The target is an RNA recognition motif-containing protein from Paraburkholderia rhizosphaerae, with the sequence MAGAIVSKEADMGELWVSNIQKEVSDDEIRKFLCGYGFPSFDWIQRIDGTGASPAALLGFDTVHGYALRNLQPRVHNLFWKNRRVTVQVLPERDEY

The starting binder is a nanobody of 120 residues, with the sequence QVQLQESGGGLVQPGGSLRLSCTASESDIFVYRMGWYRQISGKERELVARIRSVGGKTDYSDSVKGRFTITRDNTKNTVYLQMNSLKRGDTAVYYCNADFFKDNILQNIWGQGTQVTVSS

Residues are numbered sequentially along each chain, not by an antibody scheme. The site spans the target's strands, which present Glu14, Trp16, Trp43, Ile47 and Leu57, and its C-terminal tail from Leu90 to Tyr96. Initially, binder Phe30, Val54 and Phe101 rest on the strands, while binder Arg33, Arg50 and Arg52 pair with acidic side chains. All structures and effects on binding are computed estimates, presumably sensible but never measured. Each variant is built on and compared with the template, meaning the best design so far.

The first variant is Ser27Leu+Phe101Tyr. Binder Ser27 in CDR1 has no stable partner, while Phe101 in CDR3 lies against target Trp16 and Leu90. Predicted binding is much weaker. Leu27 remains unengaged, Tyr101 loses target Leu90, and binder Tyr32 and Asn104 each lose a hydrogen bond. The added hydroxyl may fit poorly here, although the two mutations are not separated.

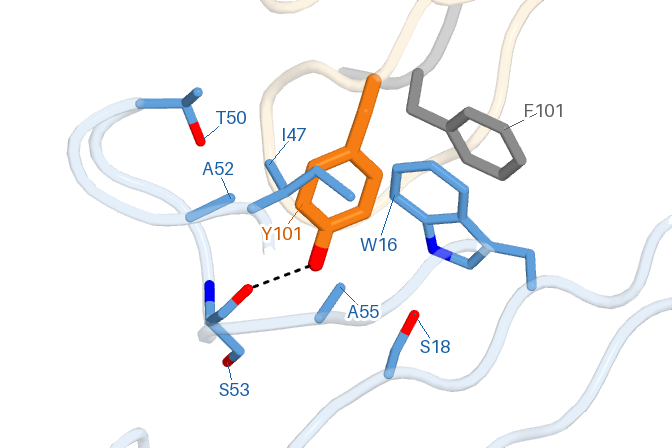
Phe101Tyr is shown near target Trp16 and Ser18, with the old side chain gray, the new one orange and target residues blue. Throughout, dashed lines are the polar contacts of just the one model drawn; some don't hold up in repeat predictions, and the text doesn't count them.

Phe30Trp enlarges a CDR1 ring that covers target Trp16, Ile47 and Leu57. It is predicted to be neutral and is not adopted. The indole covers the same residues, suggesting room for a larger aromatic, although binder Tyr32 and Tyr37 lose contacts with the target's tail.

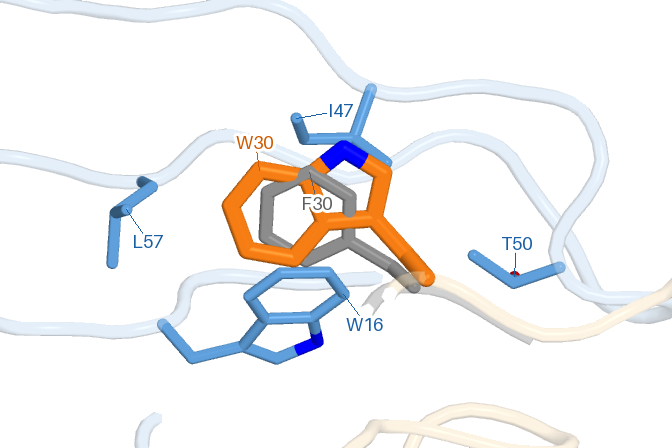
Phe30Trp is shown with target Trp16, Ile47 and Leu57.

Gly55Arg adds a long, basic side chain at a CDR2 position with no lasting contact. The mutation is predicted to be beneficial and enters the template. Arg55 lies against target Trp43 and forms a salt bridge with target Asp61, so the gain probably comes from reaching surface that glycine cannot.

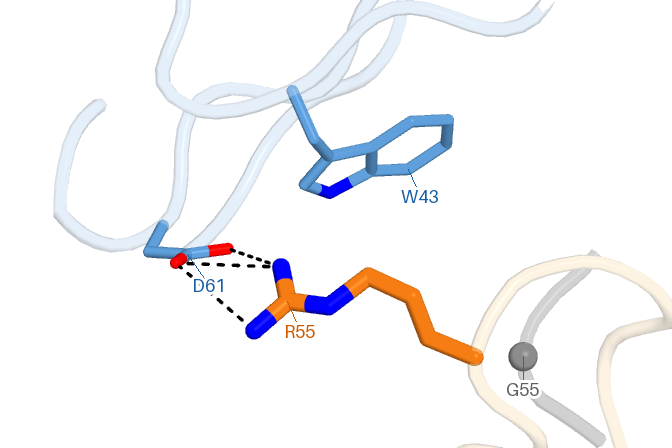
Gly55Arg is shown with target Trp43 and Asp61.

Phe101Asp puts a carboxylate in place of the ring that meets target Trp16 and Leu90. By the model, this variant is less likely to bind. Asp101 keeps only Trp16, and binder Asn104 loses target Trp16 and Ser18. New contacts elsewhere, including with target Tyr96, apparently fail to offset placing a charge on a hydrophobic patch.

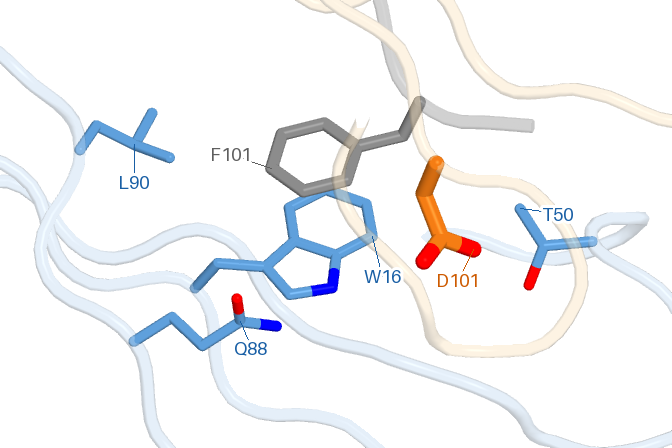
Phe101Asp is shown with target Trp16, Gln88 and Leu90.

Asp28Tyr alters a CDR1 residue that only grazes target Thr50. Predicted binding is essentially unchanged, and the template stands. The new ring does settle against Thr50, but this seemingly peripheral contact brings no evident benefit.

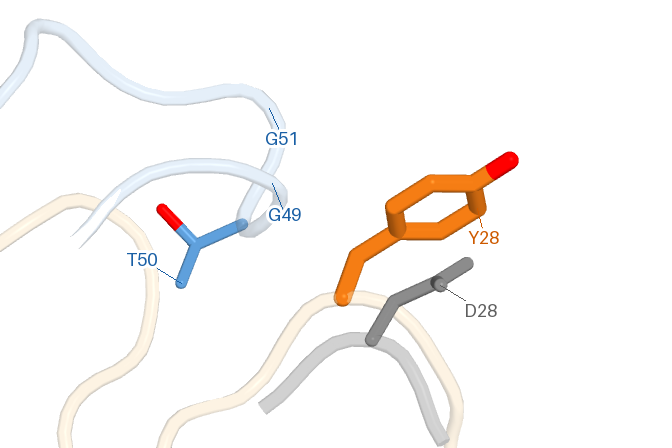
Asp28Tyr is shown with target Gly49, Thr50 and Gly51.

Asp28Thr places a small, uncharged residue at the same position beside target Thr50. It too is predicted to be neutral and is set aside. Thr28 makes the same glancing contact, while binder Arg33 gains a hydrogen bond to target Tyr96. Neither size nor negative charge appears important at position 28.

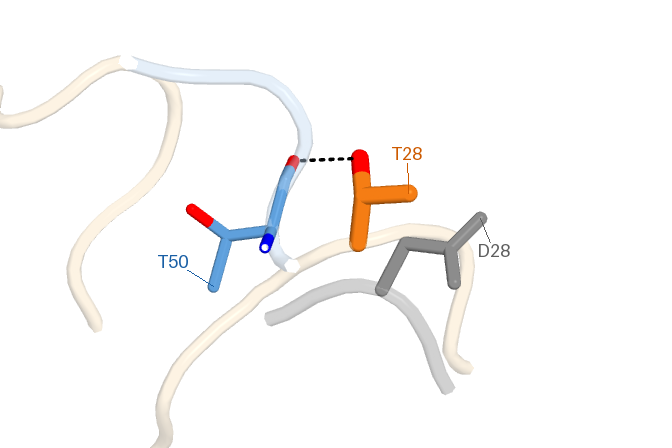
Asp28Thr is shown with target Thr50.

Tyr32Arg+Asp59Thr changes two loops. In the template, CDR1 Tyr32 hydrogen-bonds to target Glu14 and rests against it and Leu90, while CDR2 Asp59 sits near the like charge of target Glu9. Predicted binding is stronger, and both mutations are carried forward. Arg32 forms a salt bridge with target Glu14, keeps Leu90 and hydrogen-bonds to the Pro91 backbone, whereas Thr59 has no stable partner. Added attraction and relieved repulsion plausibly both suit this acidic surface, but their shares cannot be assigned.

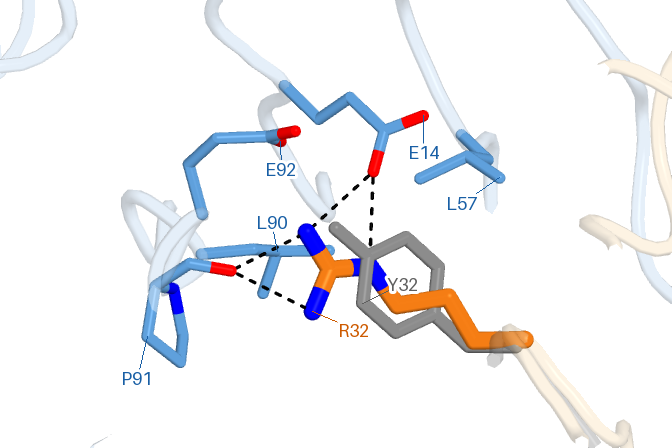
Tyr32Arg is shown with target Glu14, Leu90 and Pro91.

Asp103Ala trims a CDR3 residue that brushes the target loop from Thr50 to Ala52. The predicted effect is neutral, so aspartate stays. Ala103 makes a main-chain hydrogen bond to the backbone of target Thr50, and the carboxylate seems dispensable.

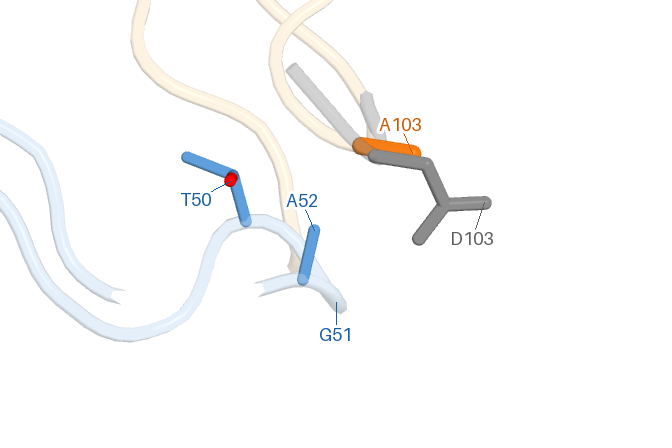
Asp103Ala is shown with target Thr50, Gly51 and Ala52.

Val54Asn introduces an amide where CDR2 touches target Trp43 and Gln45. By the model, the variant is about as likely to bind as the template, which is retained. Asn54 keeps target Trp43 and exchanges the Gln45 contact for a hydrogen bond to Glu14. Salt bridges also appear elsewhere, but the cost of desolvating polar groups may cancel these gains.

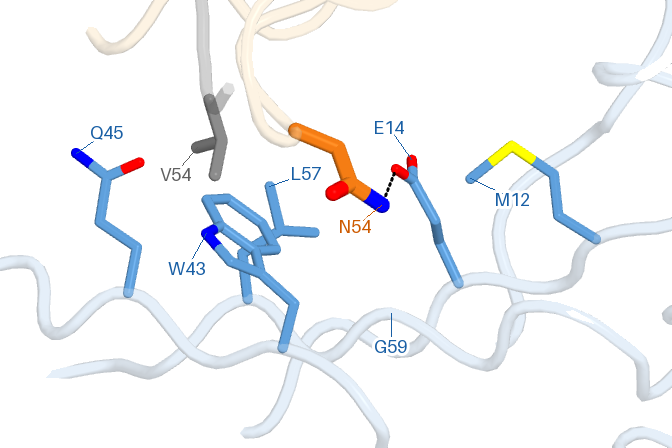
Val54Asn is shown with target Glu14, Trp43 and Gln45.

Lys57Pro replaces a flexible CDR2 side chain that leans on target Met12. It is predicted to be beneficial and joins the template. Pro57 fits against target Lys8 and Glu9 in the helix as well as Met12, although binder Arg55 loses its salt bridge to target Asp61. Broader packing and a stiffer backbone are both plausible causes.

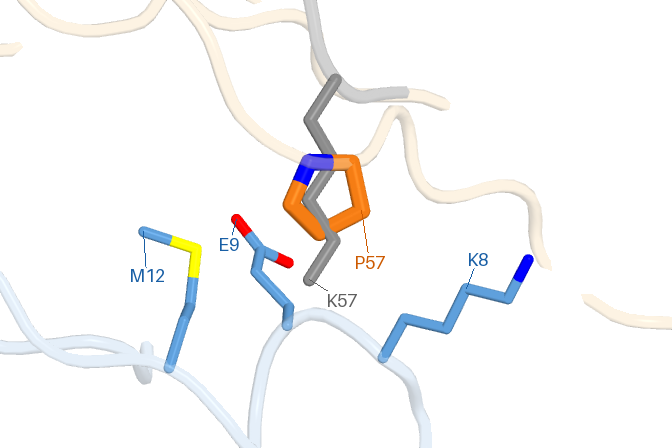
Lys57Pro is shown with target Lys8, Glu9 and Met12, the old binder superimposed on the new pose.

Arg33Gln removes the charge from a CDR1 residue that now hydrogen-bonds to target Tyr96 and the Glu92 backbone. Predicted binding weakens. Gln33 finds no lasting partner, and binder Arg52 and Pro57 lose some packing. Glutamine is probably too short to hold the tail as arginine does.

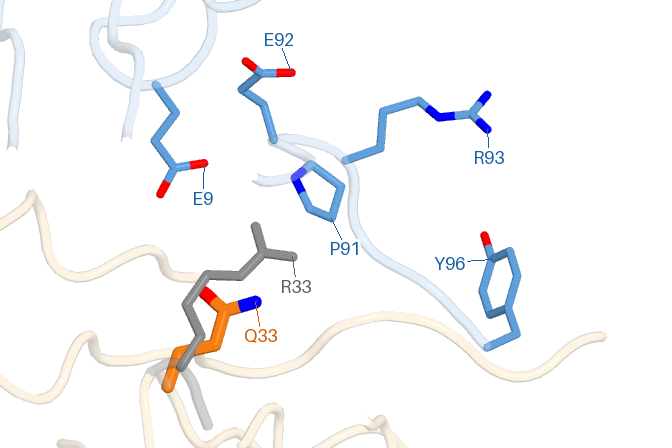
Arg33Gln is shown with target Glu92, Arg93 and Tyr96.

Arg55Leu+Phe101Met changes the binder residue on target Trp43 together with the one on target Trp16 and Leu90. The pair is predicted to be deleterious. Leu55 preserves its contact, but Met101 loses target Leu90, and binder Asn104 parts from target Ser18 and Ser53. These losses point toward position 101, without excluding a cost at 55.

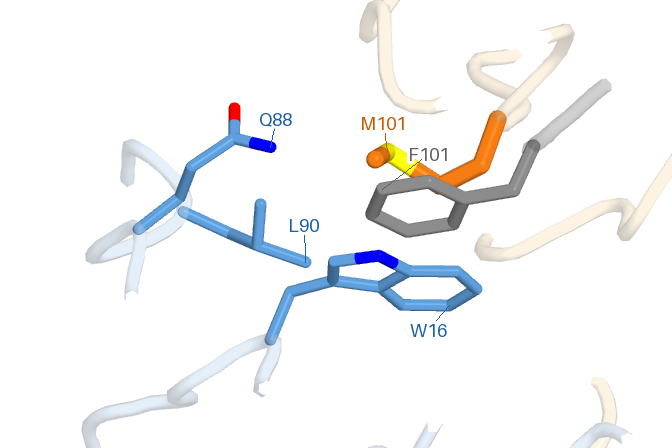
Phe101Met is shown with target Trp16, Gln88 and Leu90.

Asn108Trp adds bulk where CDR3 touches target Tyr96. Predicted binding stays about the same, and the mutation is not kept. Trp108 lies instead on target Pro91, Asp94 and Glu95, apparently trading one hold on the tail for another of similar worth.

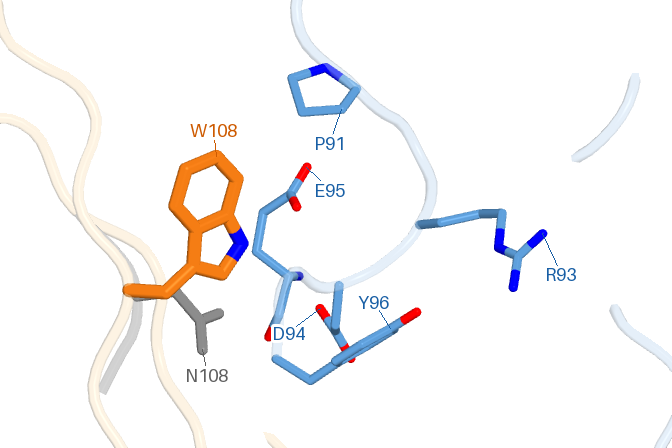
Asn108Trp is shown with target Pro91, Asp94, Glu95 and Tyr96.

Arg50Pro+Val54Thr alters CDR2, where Arg50 forms salt bridges with target Glu9 and Asp94, and Val54 touches target Trp43 and Gln45. The model makes this variant far less likely to bind. Pro50 has no stable contact, Thr54 keeps only Trp43, and binder Arg52 and Thr59 both lose their links to target Glu9. Disruption of this charged network, perhaps with backbone strain from proline, is the likeliest cause, though neither mutation is tested alone.

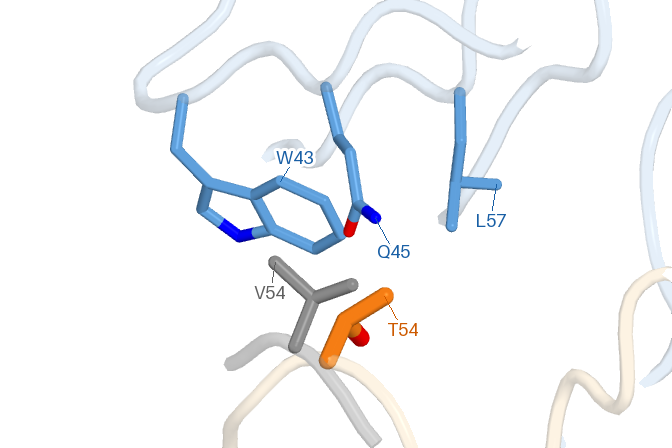
Val54Thr is shown with target Trp43, Gln45 and Leu57.

Phe30Tyr adds a hydroxyl to the ring over target Trp16, Ile47 and Leu57. It is predicted to be deleterious. Tyr30 touches the same residues, so the contacts do not explain the result. One possibility is that the hydroxyl is shielded from water without gaining a partner.

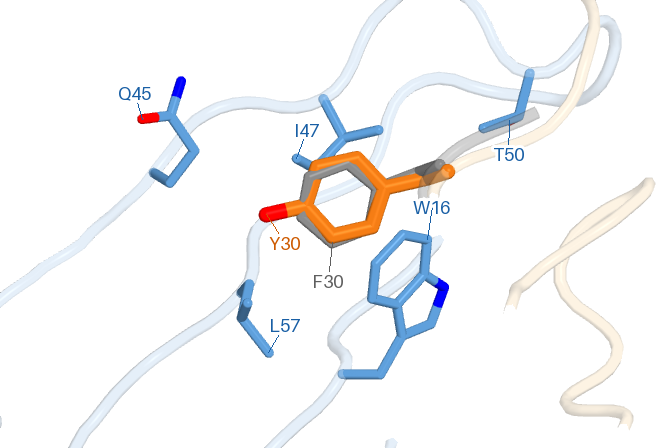
Phe30Tyr is shown with target Trp16, Ile47 and Leu57.

Arg55Lys exchanges one basic residue for another against target Trp43. The change is predicted to be neutral, and arginine remains. Lys55 makes the same contact, suggesting that the guanidinium group is not specifically needed in this template.

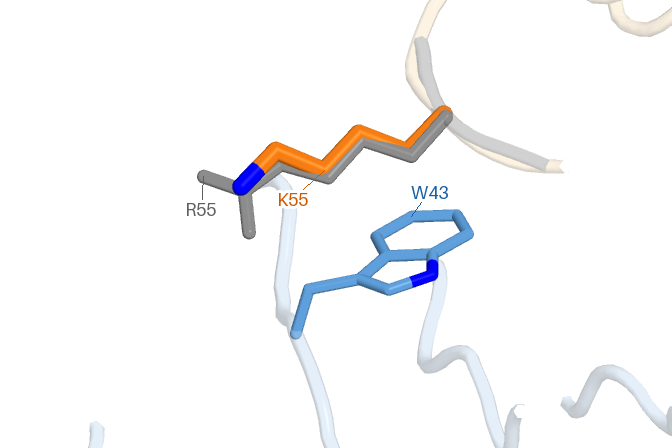
Arg55Lys is shown with target Trp43.

Phe101Leu+Asn104Ser shrinks two CDR3 residues. Phe101 lies on target Trp16 and Leu90, while Asn104 touches target Ser18 and hydrogen-bonds to Trp16, the Ser53 backbone and, through its own backbone, Gln88. Predicted binding is little changed, and the template stands. Leu101 keeps both hydrophobic partners, and Ser104 keeps the bonds to target Trp16 and Gln88. Position 101 therefore seems not to require a ring, at least alongside serine.

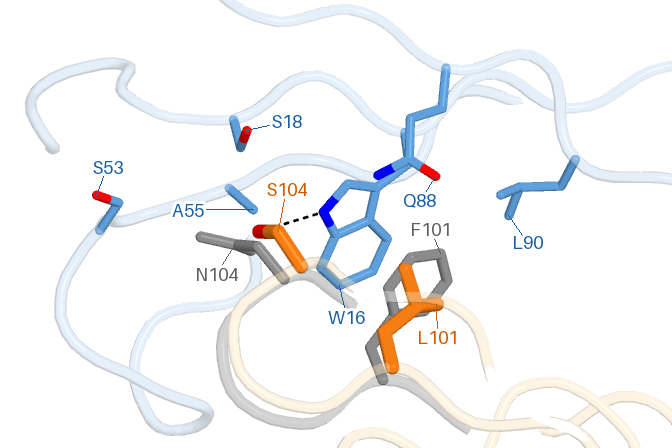
Phe101Leu+Asn104Ser is shown with target Trp16, Ser18, Ser53, Gln88 and Leu90.

Phe30Leu sets a smaller, aliphatic residue in place of the ring on target Trp16, Ile47 and Leu57. It is predicted to be strongly deleterious. Leu30 no longer reaches target Leu57, and binder Asn104 loses target Trp16, Ser18 and Gln88. A broad ring here may both cover the strands and help seat CDR3.

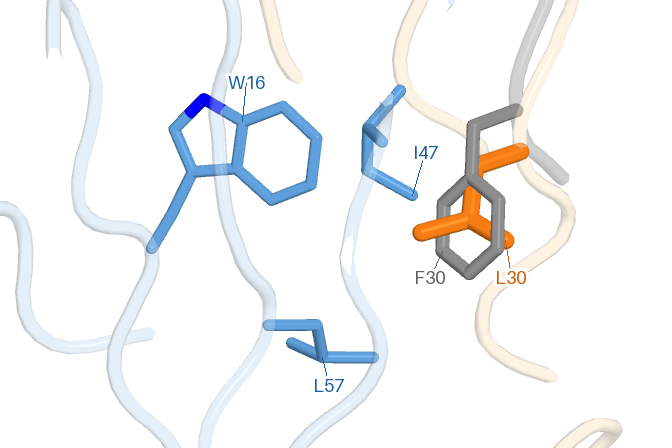
Phe30Leu is shown with target Trp16, Ile47 and Leu57.

Phe101Arg brings a positive charge to the position contacting target Trp16 and Leu90. Predicted binding is much weaker. Arg101 keeps target Trp16 and hydrogen-bonds to Gln88 but loses Leu90, while binder Asn104 loses target Ser18, Ser53 and Gln88. Arginine appears to give up hydrophobic packing and disturb its neighbor's bonds.

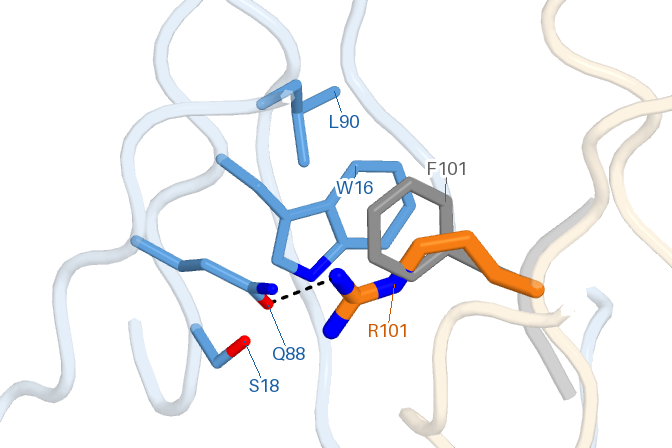
Phe101Arg is shown with target Trp16, Ser18, Gln88 and Leu90.

The best design overall is Tyr32Arg+Gly55Arg+Lys57Pro+Asp59Thr, which has a confidently modelled interface and far stronger predicted binding than the starting nanobody. Its sequence is QVQLQESGGGLVQPGGSLRLSCTASESDIFVRRMGWYRQISGKERELVARIRSVRGPTTYSDSVKGRFTITRDNTKNTVYLQMNSLKRGDTAVYYCNADFFKDNILQNIWGQGTQVTVSS

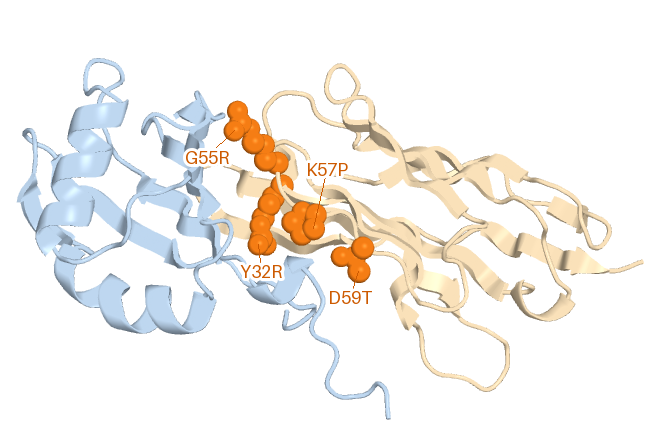
The final complex is shown with the target pale blue, the binder pale orange and the mutated side chains as orange spheres.

The predictions favor a binder with a hydrophobic center on target Trp16. Binder position 30 does best with phenylalanine or tryptophan, and worse with tyrosine or especially leucine. Position 101 favors a nonpolar side chain that reaches both target Trp16 and Leu90, as phenylalanine and leucine do. Every variant in which it loses Leu90 fares worse, and either charge is best avoided there. Nearby, binder Asn104 supplies hydrogen bonds to target Trp16 and Gln88 that serine can also provide.

Around this center, the predictions favor arginines at binder positions 32, 50 and 52, facing target Glu9, Glu14 and Asp94, and at 33, holding the tail. They also favor proline at 57 against the target helix, a long side chain such as arginine or lysine at 55 on target Trp43, and probably no acid at 59. The mutations tried singly at binder positions 28, 54, 103 and 108 bring no predicted gain, even when they create new contacts.